How can a small protein grip a surface where oily side chains and prolines lie among arginines and lysines? It has to cover the nonpolar parts without stranding charges or backbone groups that would otherwise be bonded to water. That is the problem this site on a phage-related protein from Pseudomonadota poses for a helical minibinder of 78 residues.

Target sequence: MKERPILFSAPMVRALLDGSKTQTRRVVKPQPPSGWDRTCWFSAPVWGWTAQDEPSQTWHKARCPYGQPGDHIWAKETFFAYGRWEMRYSERKGRDERHFVDMTIDCDRAYQYAADNPDIPPATRGSVQPGWYKRPAIFMPRIASRIQLEITCVRVERLIDISEQDAKDEGIFEFSKNGLIDYVKGNVWETANEFSPNCFTGIYALLWESINGPGSWSANPWVWVVEFRRISE

Starting binder: SEEEESEELDAAFKALLEQITPAELYRILKEDLEDADEDEVEDFSDEFPDRFEDADEESKEFVLNAYEDAVAAWRASQ

Folding the sequences together gives this model.
Amino acid sequence: MKERPILFSAPMVRALLDGSKTQTRRVVKPQPPSGWDRTCWFSAPVWGWTAQDEPSQTWHKARCPYGQPGDHIWAKETFFAYGRWEMRYSERKGRDERHFVDMTIDCDRAYQYAADNPDIPPATRGSVQPGWYKRPAIFMPRIASRIQLEITCVRVERLIDISEQDAKDEGIFEFSKNGLIDYVKGNVWETANEFSPNCFTGIYALLWESINGPGSWSANPWVWVVEFRRISE
Amino acid sequence: SEEEESEELDAAFKALLEQITPAELYRILKEDLEDADEDEVEDFSDEFPDRFEDADEESKEFVLNAYEDAVAAWRASQ
């Protein structure tokens, strides 16, 4: 069993916590050549692509960066840590720089998370007293992560081949709560509400483009589909 | 220990670089900057380059470009 990080936005974190999100799709890097549609699981976690009608054994191979069934992934999300900023001289840059000193555990506090919309008093920049500061998701330490997932299935799919049930399992209904507004910069939520309520793949396509940009759905890339269950901790 | 914690953060960061796309990173960075004030943005701007000092130049450029785009979006919203 191996354990790896994964980043989730706040609405995705809320969908994980309420149990509606049990899978995630992530672009295969690098993409196989155009027209290489025959796939094979070589050995976990390596997948291969080759030409549909090609008798050759030439394969494009990629390793799933999230792992294989039985492995764990831990969520990184925007969080708040208890601590303070300190001035430290950087010899490399030849100047004083601010460094965040995370004192959360040392002061017997628990991390807080942006997905929960916590009522945190603002910290005063420059204070020598510790306070709560918002921290970038990408810098979350493992000890701060509250969500661990066990991978139950890994496969590759063309993005547009997502089923109605898989779209539901991506946690799209969280976006009808406050999180969808953060994804809908081009009125995606309003457009989705004009579609049939049973067109979940249509809603997912709009969500995908709100994250990955215009044209990203029609590009129809190969994606890793990672299915998981939340580990109770 | 500070050394053990720092090594865990570096390893997790390197793992993320193998996974993440520019679009995914930009999206997360925008959430990180949500409701930030100018002082907080300055603190993040000082911190980000230091955390990627040992990454290869392509990775540094990709991460810093995504961060600069997120700051530009934040500044436009002020």

All structures and binding outcomes here are computed, and none has been measured. Each trial mutates the binder and is compared with the working design, the best so far. Mutated residues are always the binder's, and the partners they touch are the target's.

Is there any predicted binding penalty from E5Y/L17I/A23E/E47D? Glu5 has no steady partner, Leu17 grazes Lys29, Ala23 rests on Asn212, and Glu47 pairs with Arg135 while lying against Phe139. Yes, a large one. The shorter Asp47 keeps the salt bridge and engages Trp85 and the Phe100 backbone but leaves Phe139, while binder Leu9 loses Pro141. Poorer cover of this nonpolar patch may be the cost.

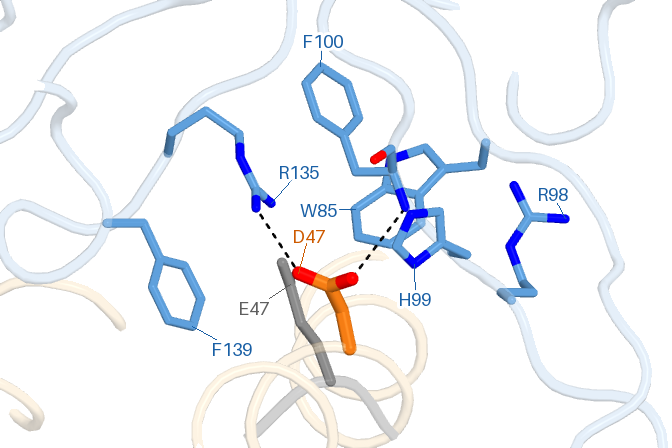
E47D near target Trp85, Phe100, Arg135 and Phe139, with the old side chain gray, the new one orange and the target's residues blue. These views use one predicted model apiece and draw its polar contacts as dashes; a bond that most other predictions lack is treated as absent in the text.

How would you summarise the predicted effect of S6Q/L16I/I20V/E34A? Ser6 has no partner, Leu16 sits against Pro5, Ile6, Leu7 and Lys76, and Ile20 touches Leu7. The backbones of Ile20 and Glu34 bond to Lys29 and Lys134, respectively. Binding is enhanced, and this becomes the working design. Both backbone bonds survive, and although Val20 leaves Leu7, Ile16 adds Ile138 to its contacts. Its branched shape may suit this hydrophobic surface, but no mutation is tested alone.

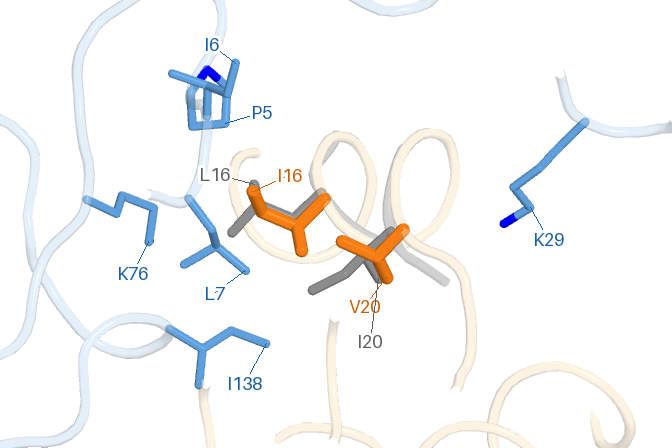
L16I/I20V with target Pro5, Ile6, Leu7, Lys29, Lys76 and Ile138.

Does F13D/Q19L/E31Y/E47Q affect binding in the model? Phe13 covers Ile138, Gln19 bonds to the backbones of Pro5 and Pro65, Glu31 bonds to that of Ala10, and Glu47 pairs with Arg135. It seems to: predicted binding weakens sharply. No reliable pose emerges, so new contacts cannot be read. Putting a charge against Ile138 while disturbing these polar links is plausibly too much.

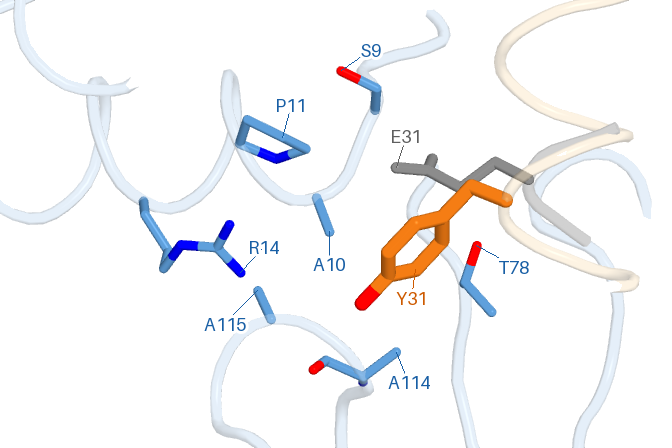
E31Y near target Ser9, Ala10, Pro11 and Arg14.

Is the binder predicted to be weaker or stronger with F13M/E47V/F48L? Phe13 and Phe48 share Ile138, Phe48 and Glu47 share Phe139, and Glu47 also meets Trp85 and Arg135. Much weaker. Met13 still covers Ile138 and reaches Phe139, but Leu48 loses Ile138 and Val47 cannot form the salt bridge. Hydrophobicity alone apparently does not replace the rings and the charge.

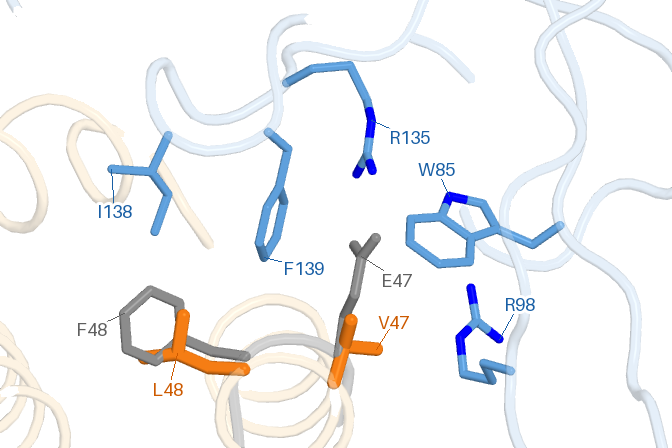
E47V/F48L with target Trp85, Arg135, Ile138 and Phe139.

What happens to predicted affinity when I28G removes a second-helix side chain that lies against Leu7 and Ser9? It holds about steady, and the working design stays. Gly28 makes no lasting contact, which suggests that this packing contributes little.

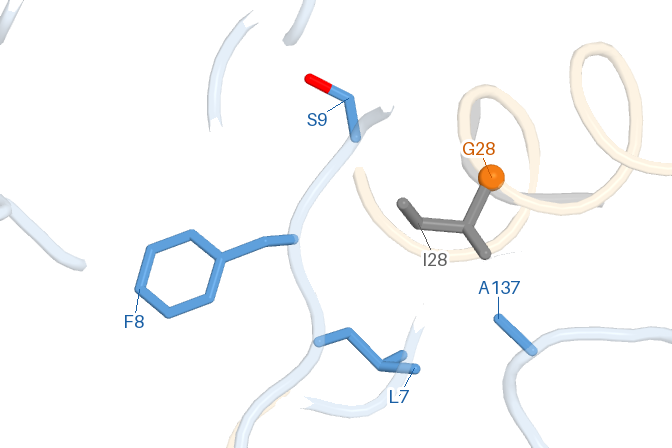
I28G near target Leu7, Phe8, Ser9 and Ala137.

Is any penalty expected from I28V, which shortens the same isoleucine beside Leu7 and Ser9? None to speak of, and no bonus either, so Ile28 remains. Val28 keeps only Leu7. Together with the glycine result, this implies that the position tolerates smaller residues.

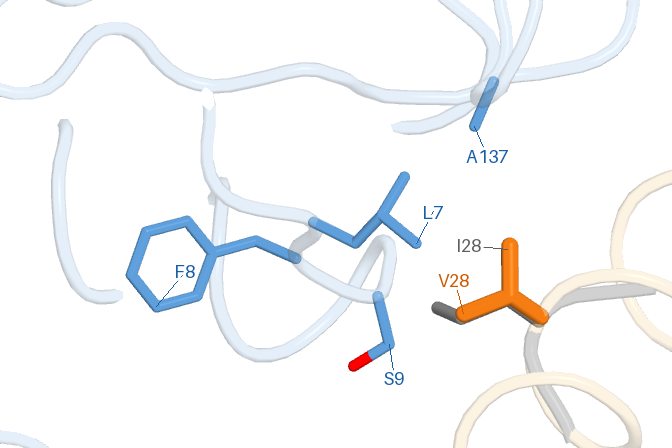
I28V near target Leu7, Phe8, Ser9 and Ala137.

What is the computed consequence of F13Y/E24R/D50S? Phe13 touches Ile138, Glu24 brushes Arg26, and Asp50 pairs with Lys93 and Arg95 while close to the like-charged Glu97. Binding is essentially unaltered, and nothing is adopted. Tyr13 moves to Phe139, Ser50 hydrogen-bonds to Lys93 and Glu97, and Arg24 lies against Ile211 and the similarly positive Arg26. Gains and losses may cancel, or these salt bridges may matter little.

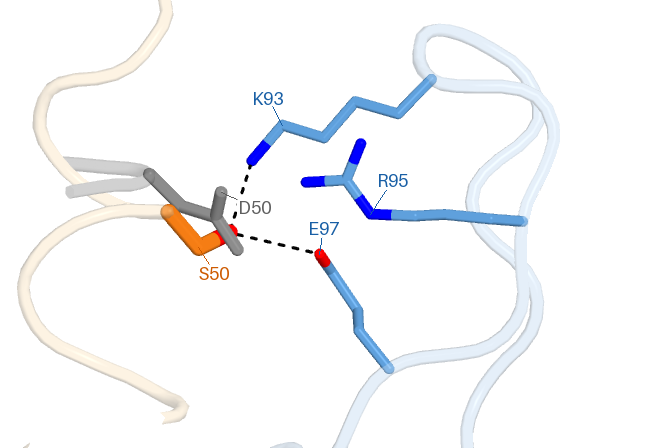
D50S with target Lys93, Arg95 and Glu97.

Does E2F/E31L/R51M/D54Y change the predicted binding? Glu2 pairs with Arg88 and Asp54 with Arg92, Glu31 bonds to the Ala10 backbone, and Arg51 lies on Phe139 near the positive Arg135. It seems to: binding weakens. Met51 keeps Phe139 without the charge repulsion, but those salt bridges and the Ala10 bond disappear. The uncharged replacements probably offer too little packing in return.

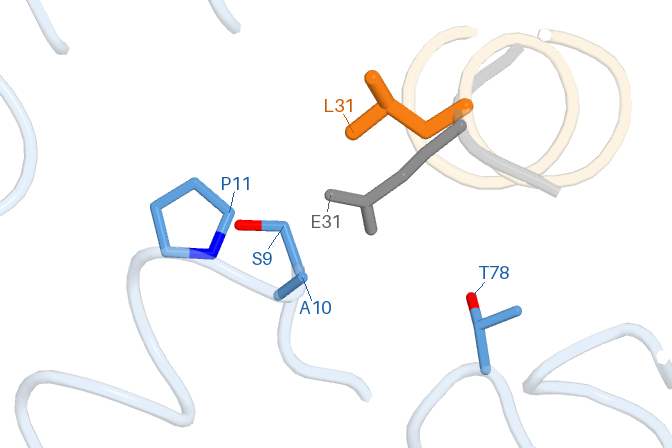
E31L near target Ser9, Ala10, Pro11 and Thr78.

Does the model make the binder weaker or stronger with L9I/E24D/D43T? Leu9 rests on Pro141, Glu24 grazes Arg26, and Asp43, in the third helix, bonds to Trp85 and pairs with Arg98 and Arg125. Far weaker. Ile9 gains Phe139, but neutral Thr43 only packs against Trp85 and Arg125, and binder Glu31 loses its Ala10 bond. Removing the carboxylate between the arginines is a likely cause.

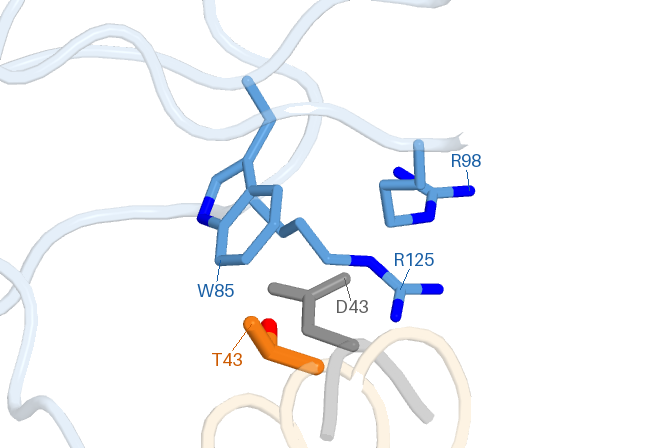
D43T with target Trp85, Arg98 and Arg125.

How does predicted affinity respond to I16L/E31N/E42Q? Ile16 spans the surface from Pro5 to Ile138, Glu31 bonds to the Ala10 backbone, and Glu42 pairs with Arg125. It falls steeply. Leu16 touches only Leu7, Asn31 merely brushes Ser9, and Gln42 meets Arg125 without a charge. These conservative-looking mutations seem to cost fit, reach and attraction together, so reverting position 16 cannot take all the blame.

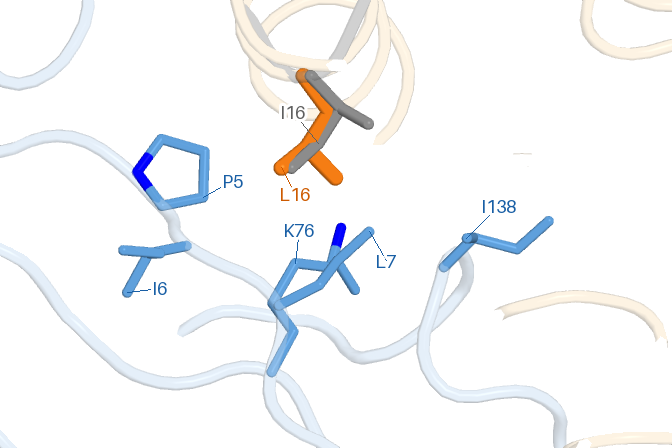
I16L with target Pro5, Ile6, Leu7, Lys76 and Ile138.

Does A12I/Q19F/D43H carry a predicted penalty? Ala12 fits against Pro5 and Trp74, Gln19 bonds to the Pro5 and Pro65 backbones, and Asp43 pairs with Arg98 and Arg125. Yes, a heavy one. The model cannot place this binder with confidence. Crowding is possible, and the new rings can reproduce neither the amide's hydrogen bonds nor the negative charge.

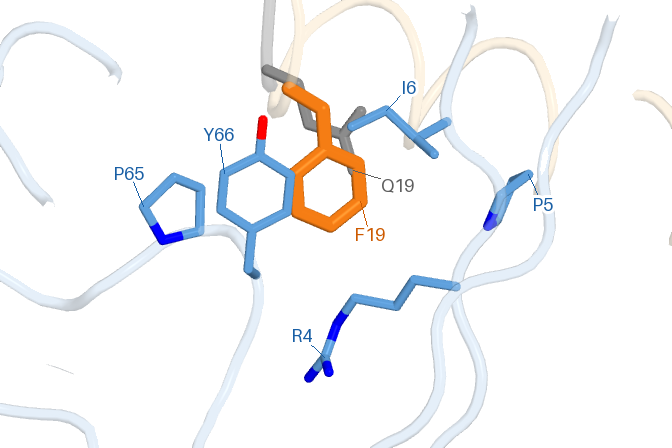
Q19F near target Arg4, Pro5, Pro65 and Tyr66.

How would you sum up the modelled effect of E18A/Q19A/D46S? Glu18 and Asp46 only skim the target, whereas Gln19 bonds to its backbone and lies against Pro65 and Tyr66. Binding is reduced. Ala19 keeps the packing but loses the hydrogen bonds, and binder Glu53 loses its salt bridge to Arg92. The missing amide is a reasonable suspect.

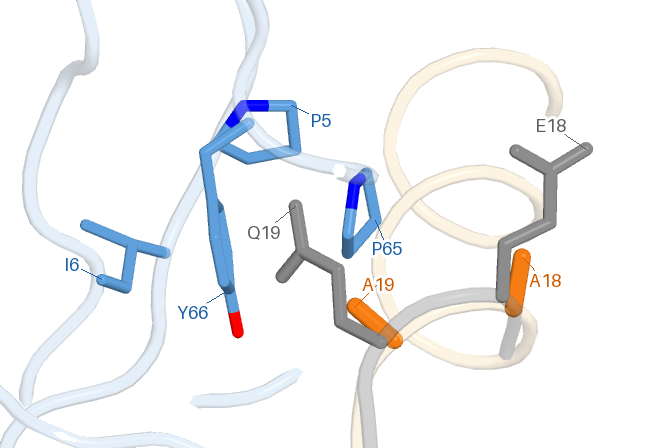
Q19A/E18A with target Pro5, Ile6, Pro65 and Tyr66.

Does E40Q, which neutralises a third-helix glutamate grazing Lys134, affect predicted binding? It seems to: binding improves, and the working design takes it on. Gln40 is just as distant, but binder Glu31 regains a backbone bond to Lys134 and Phe48 returns to Pro136. The benefit may be indirect, perhaps from less repulsion within a very acidic helix.

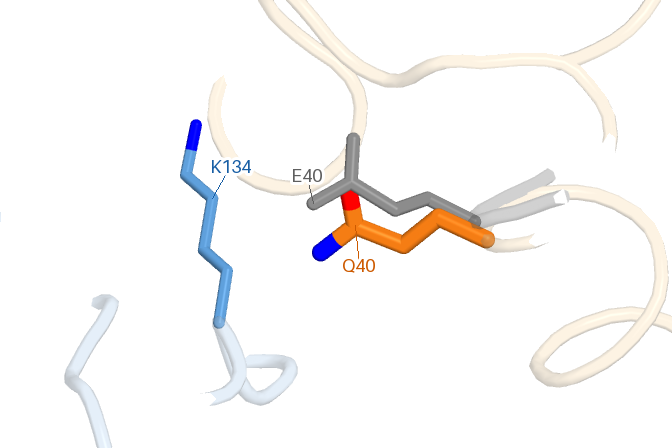
E40Q beside target Lys134.

Is predicted binding weaker or stronger with Y26H, at a second-helix tyrosine that has no steady target partner? Weaker. His26 has no partner either, and binder Phe48 slips off Pro136. The contacts explain little here, though the tyrosine may support the binder's own fold.

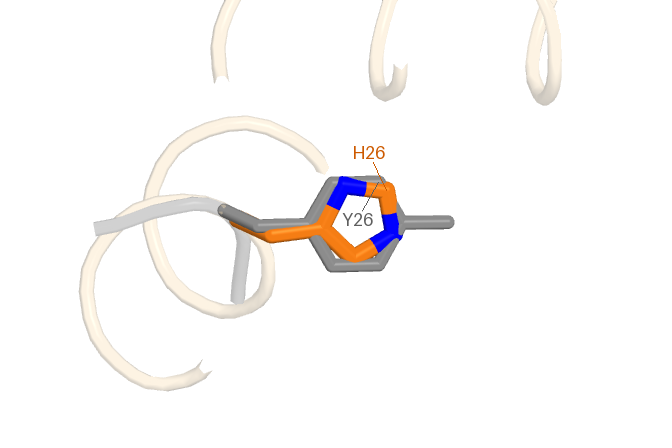
Y26H, with no target residue close enough to be drawn.

What happens to computed affinity with A12T/R27A/D54S? Ala12 touches Pro5 and Trp74, Arg27 leans on Ile211, and Asp54 now has no steady partner. It rises, and this becomes the working design. Thr12 keeps the old packing and hydrogen-bonds to Lys76, binder Glu8 engages Pro141 and the Arg142 backbone, and Ala27 largely withdraws. Threonine's methyl and hydroxyl plausibly suit this mixed surface, though the credit belongs to the set.

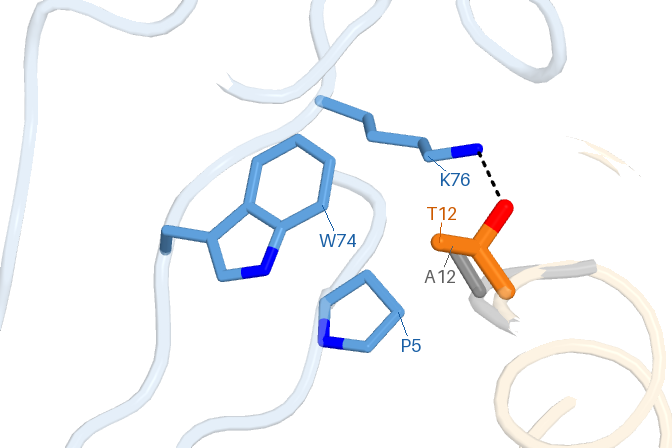
A12T with target Pro5, Trp74 and Lys76.

Is a binding penalty predicted for E31K/E42D/D43V/F52W? Glu31 bonds to the Ala10 backbone, Glu42 and Asp43 pair with Arg125, Asp43 also pairs with Arg98, and Phe52 touches Phe139. Yes, a severe one. The pose shifts, Lys31 and Trp52 find no partners, and positions 42 and 43 lose their salt bridges. Binder Glu38 and Asp39 pair with the arginines instead, apparently without making up the loss.

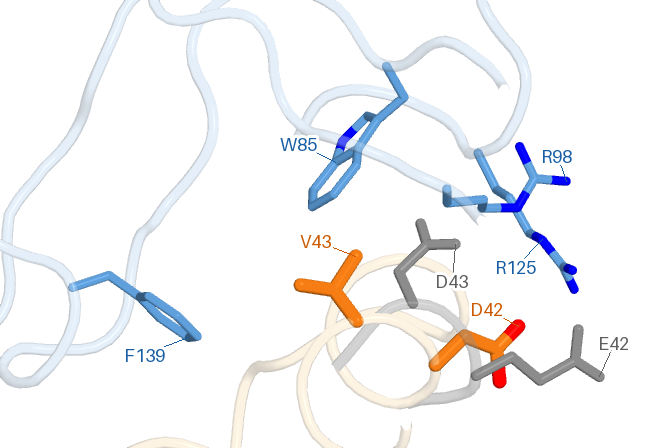
D43V/E42D near target Trp85, Arg98 and Arg125, with the old binder laid onto the new pose.

What is the predicted consequence of E5D/E18I/F44Y/E53P? Glu5 has no partner, Glu18 skims Lys29 and Pro65, Phe44 touches Trp85 and Pro136, and Glu53 pairs with Arg92. Binding is reduced. Ile18 settles on Pro65 and Tyr44 bonds to the Lys134 backbone, but Tyr44 leaves Trp85, Pro53 loses Arg92, and binder Phe13 loses Ile138. The new contacts seemingly fail to offset these losses.

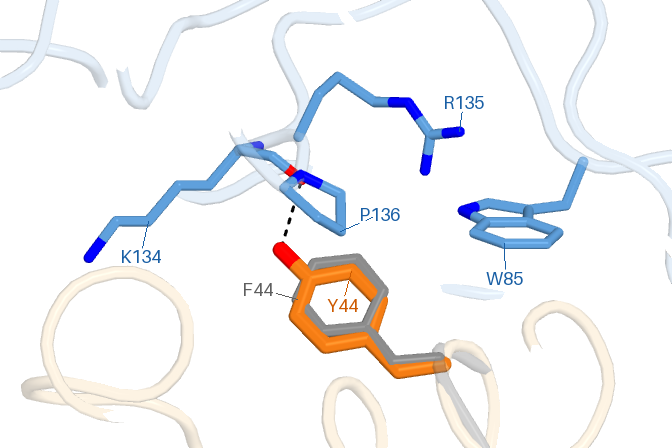
F44Y with target Trp85, Lys134, Arg135 and Pro136.

Does F13Y/V20M/D32H/F52P alter binding in the model? Phe13 covers Ile138 and Phe139, Val20 bonds through its backbone to Lys29, Asp32 bonds to Thr78 and the Ala137 backbone, and Phe52 touches Phe139. It seems to: predicted binding weakens. Met20 reaches Leu7, but His32 loses those hydrogen bonds, Tyr13 and Pro52 leave Phe139, and binder Thr12 and Ile16 come off Pro5. Since an earlier variant tolerated Tyr13, the other mutations are likelier causes.

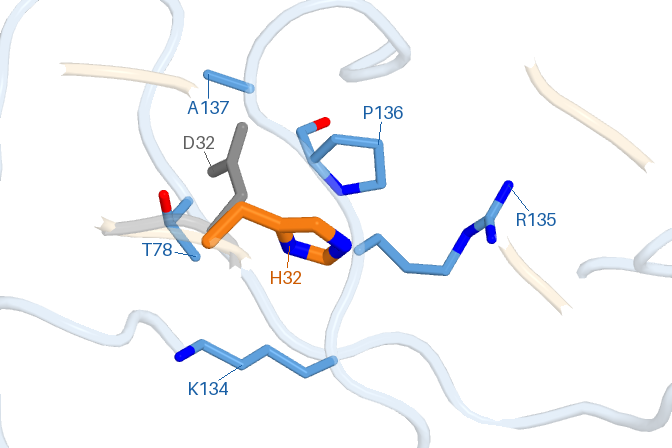
D32H with target Thr78, Lys134, Arg135, Pro136 and Ala137.

The best design overall carries S6Q/A12T/L16I/I20V/R27A/E34A/E40Q/D54S. It is predicted to bind far better than the starting binder, with a confidently modelled interface.

Final binder: SEEEEQEELDATFKAILEQVTPAELYAILKEDLADADEDQVEDFSDEFPDRFESADEESKEFVLNAYEDAVAAWRASQ

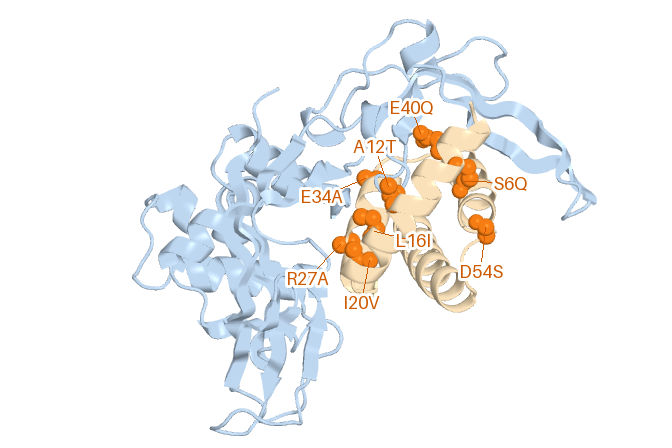
The final complex, with the target pale blue, the binder pale orange and side chains that differ from the start shown as orange spheres.

What does this target want from a binder? The predictions favor aromatic residues at binder positions 13, 44, 48 and 52 over target Pro136, Ile138 and Phe139, with Ile16 against target Pro5 through Leu7 and Thr12 beside target Lys76. They also favor polar side chains that reach the target's backbone, namely Gln19, Glu31 and Asp32. Binder Glu42 and Asp43 supply negative charge for the target's Arg98 and Arg125 cluster, and Glu47 does so for Arg135. Most of these preferences are inferred from mutations made together.

Single mutations indicate that binder position 28 can be small, that glutamine beats glutamate at 40, and that tyrosine beats histidine at 26 despite making no steady target contact. The predictions argue against shortening or neutralising the acids that face those arginines, replacing backbone-bonding side chains with oily ones, and stripping aromatic cover from the hydrophobic patch.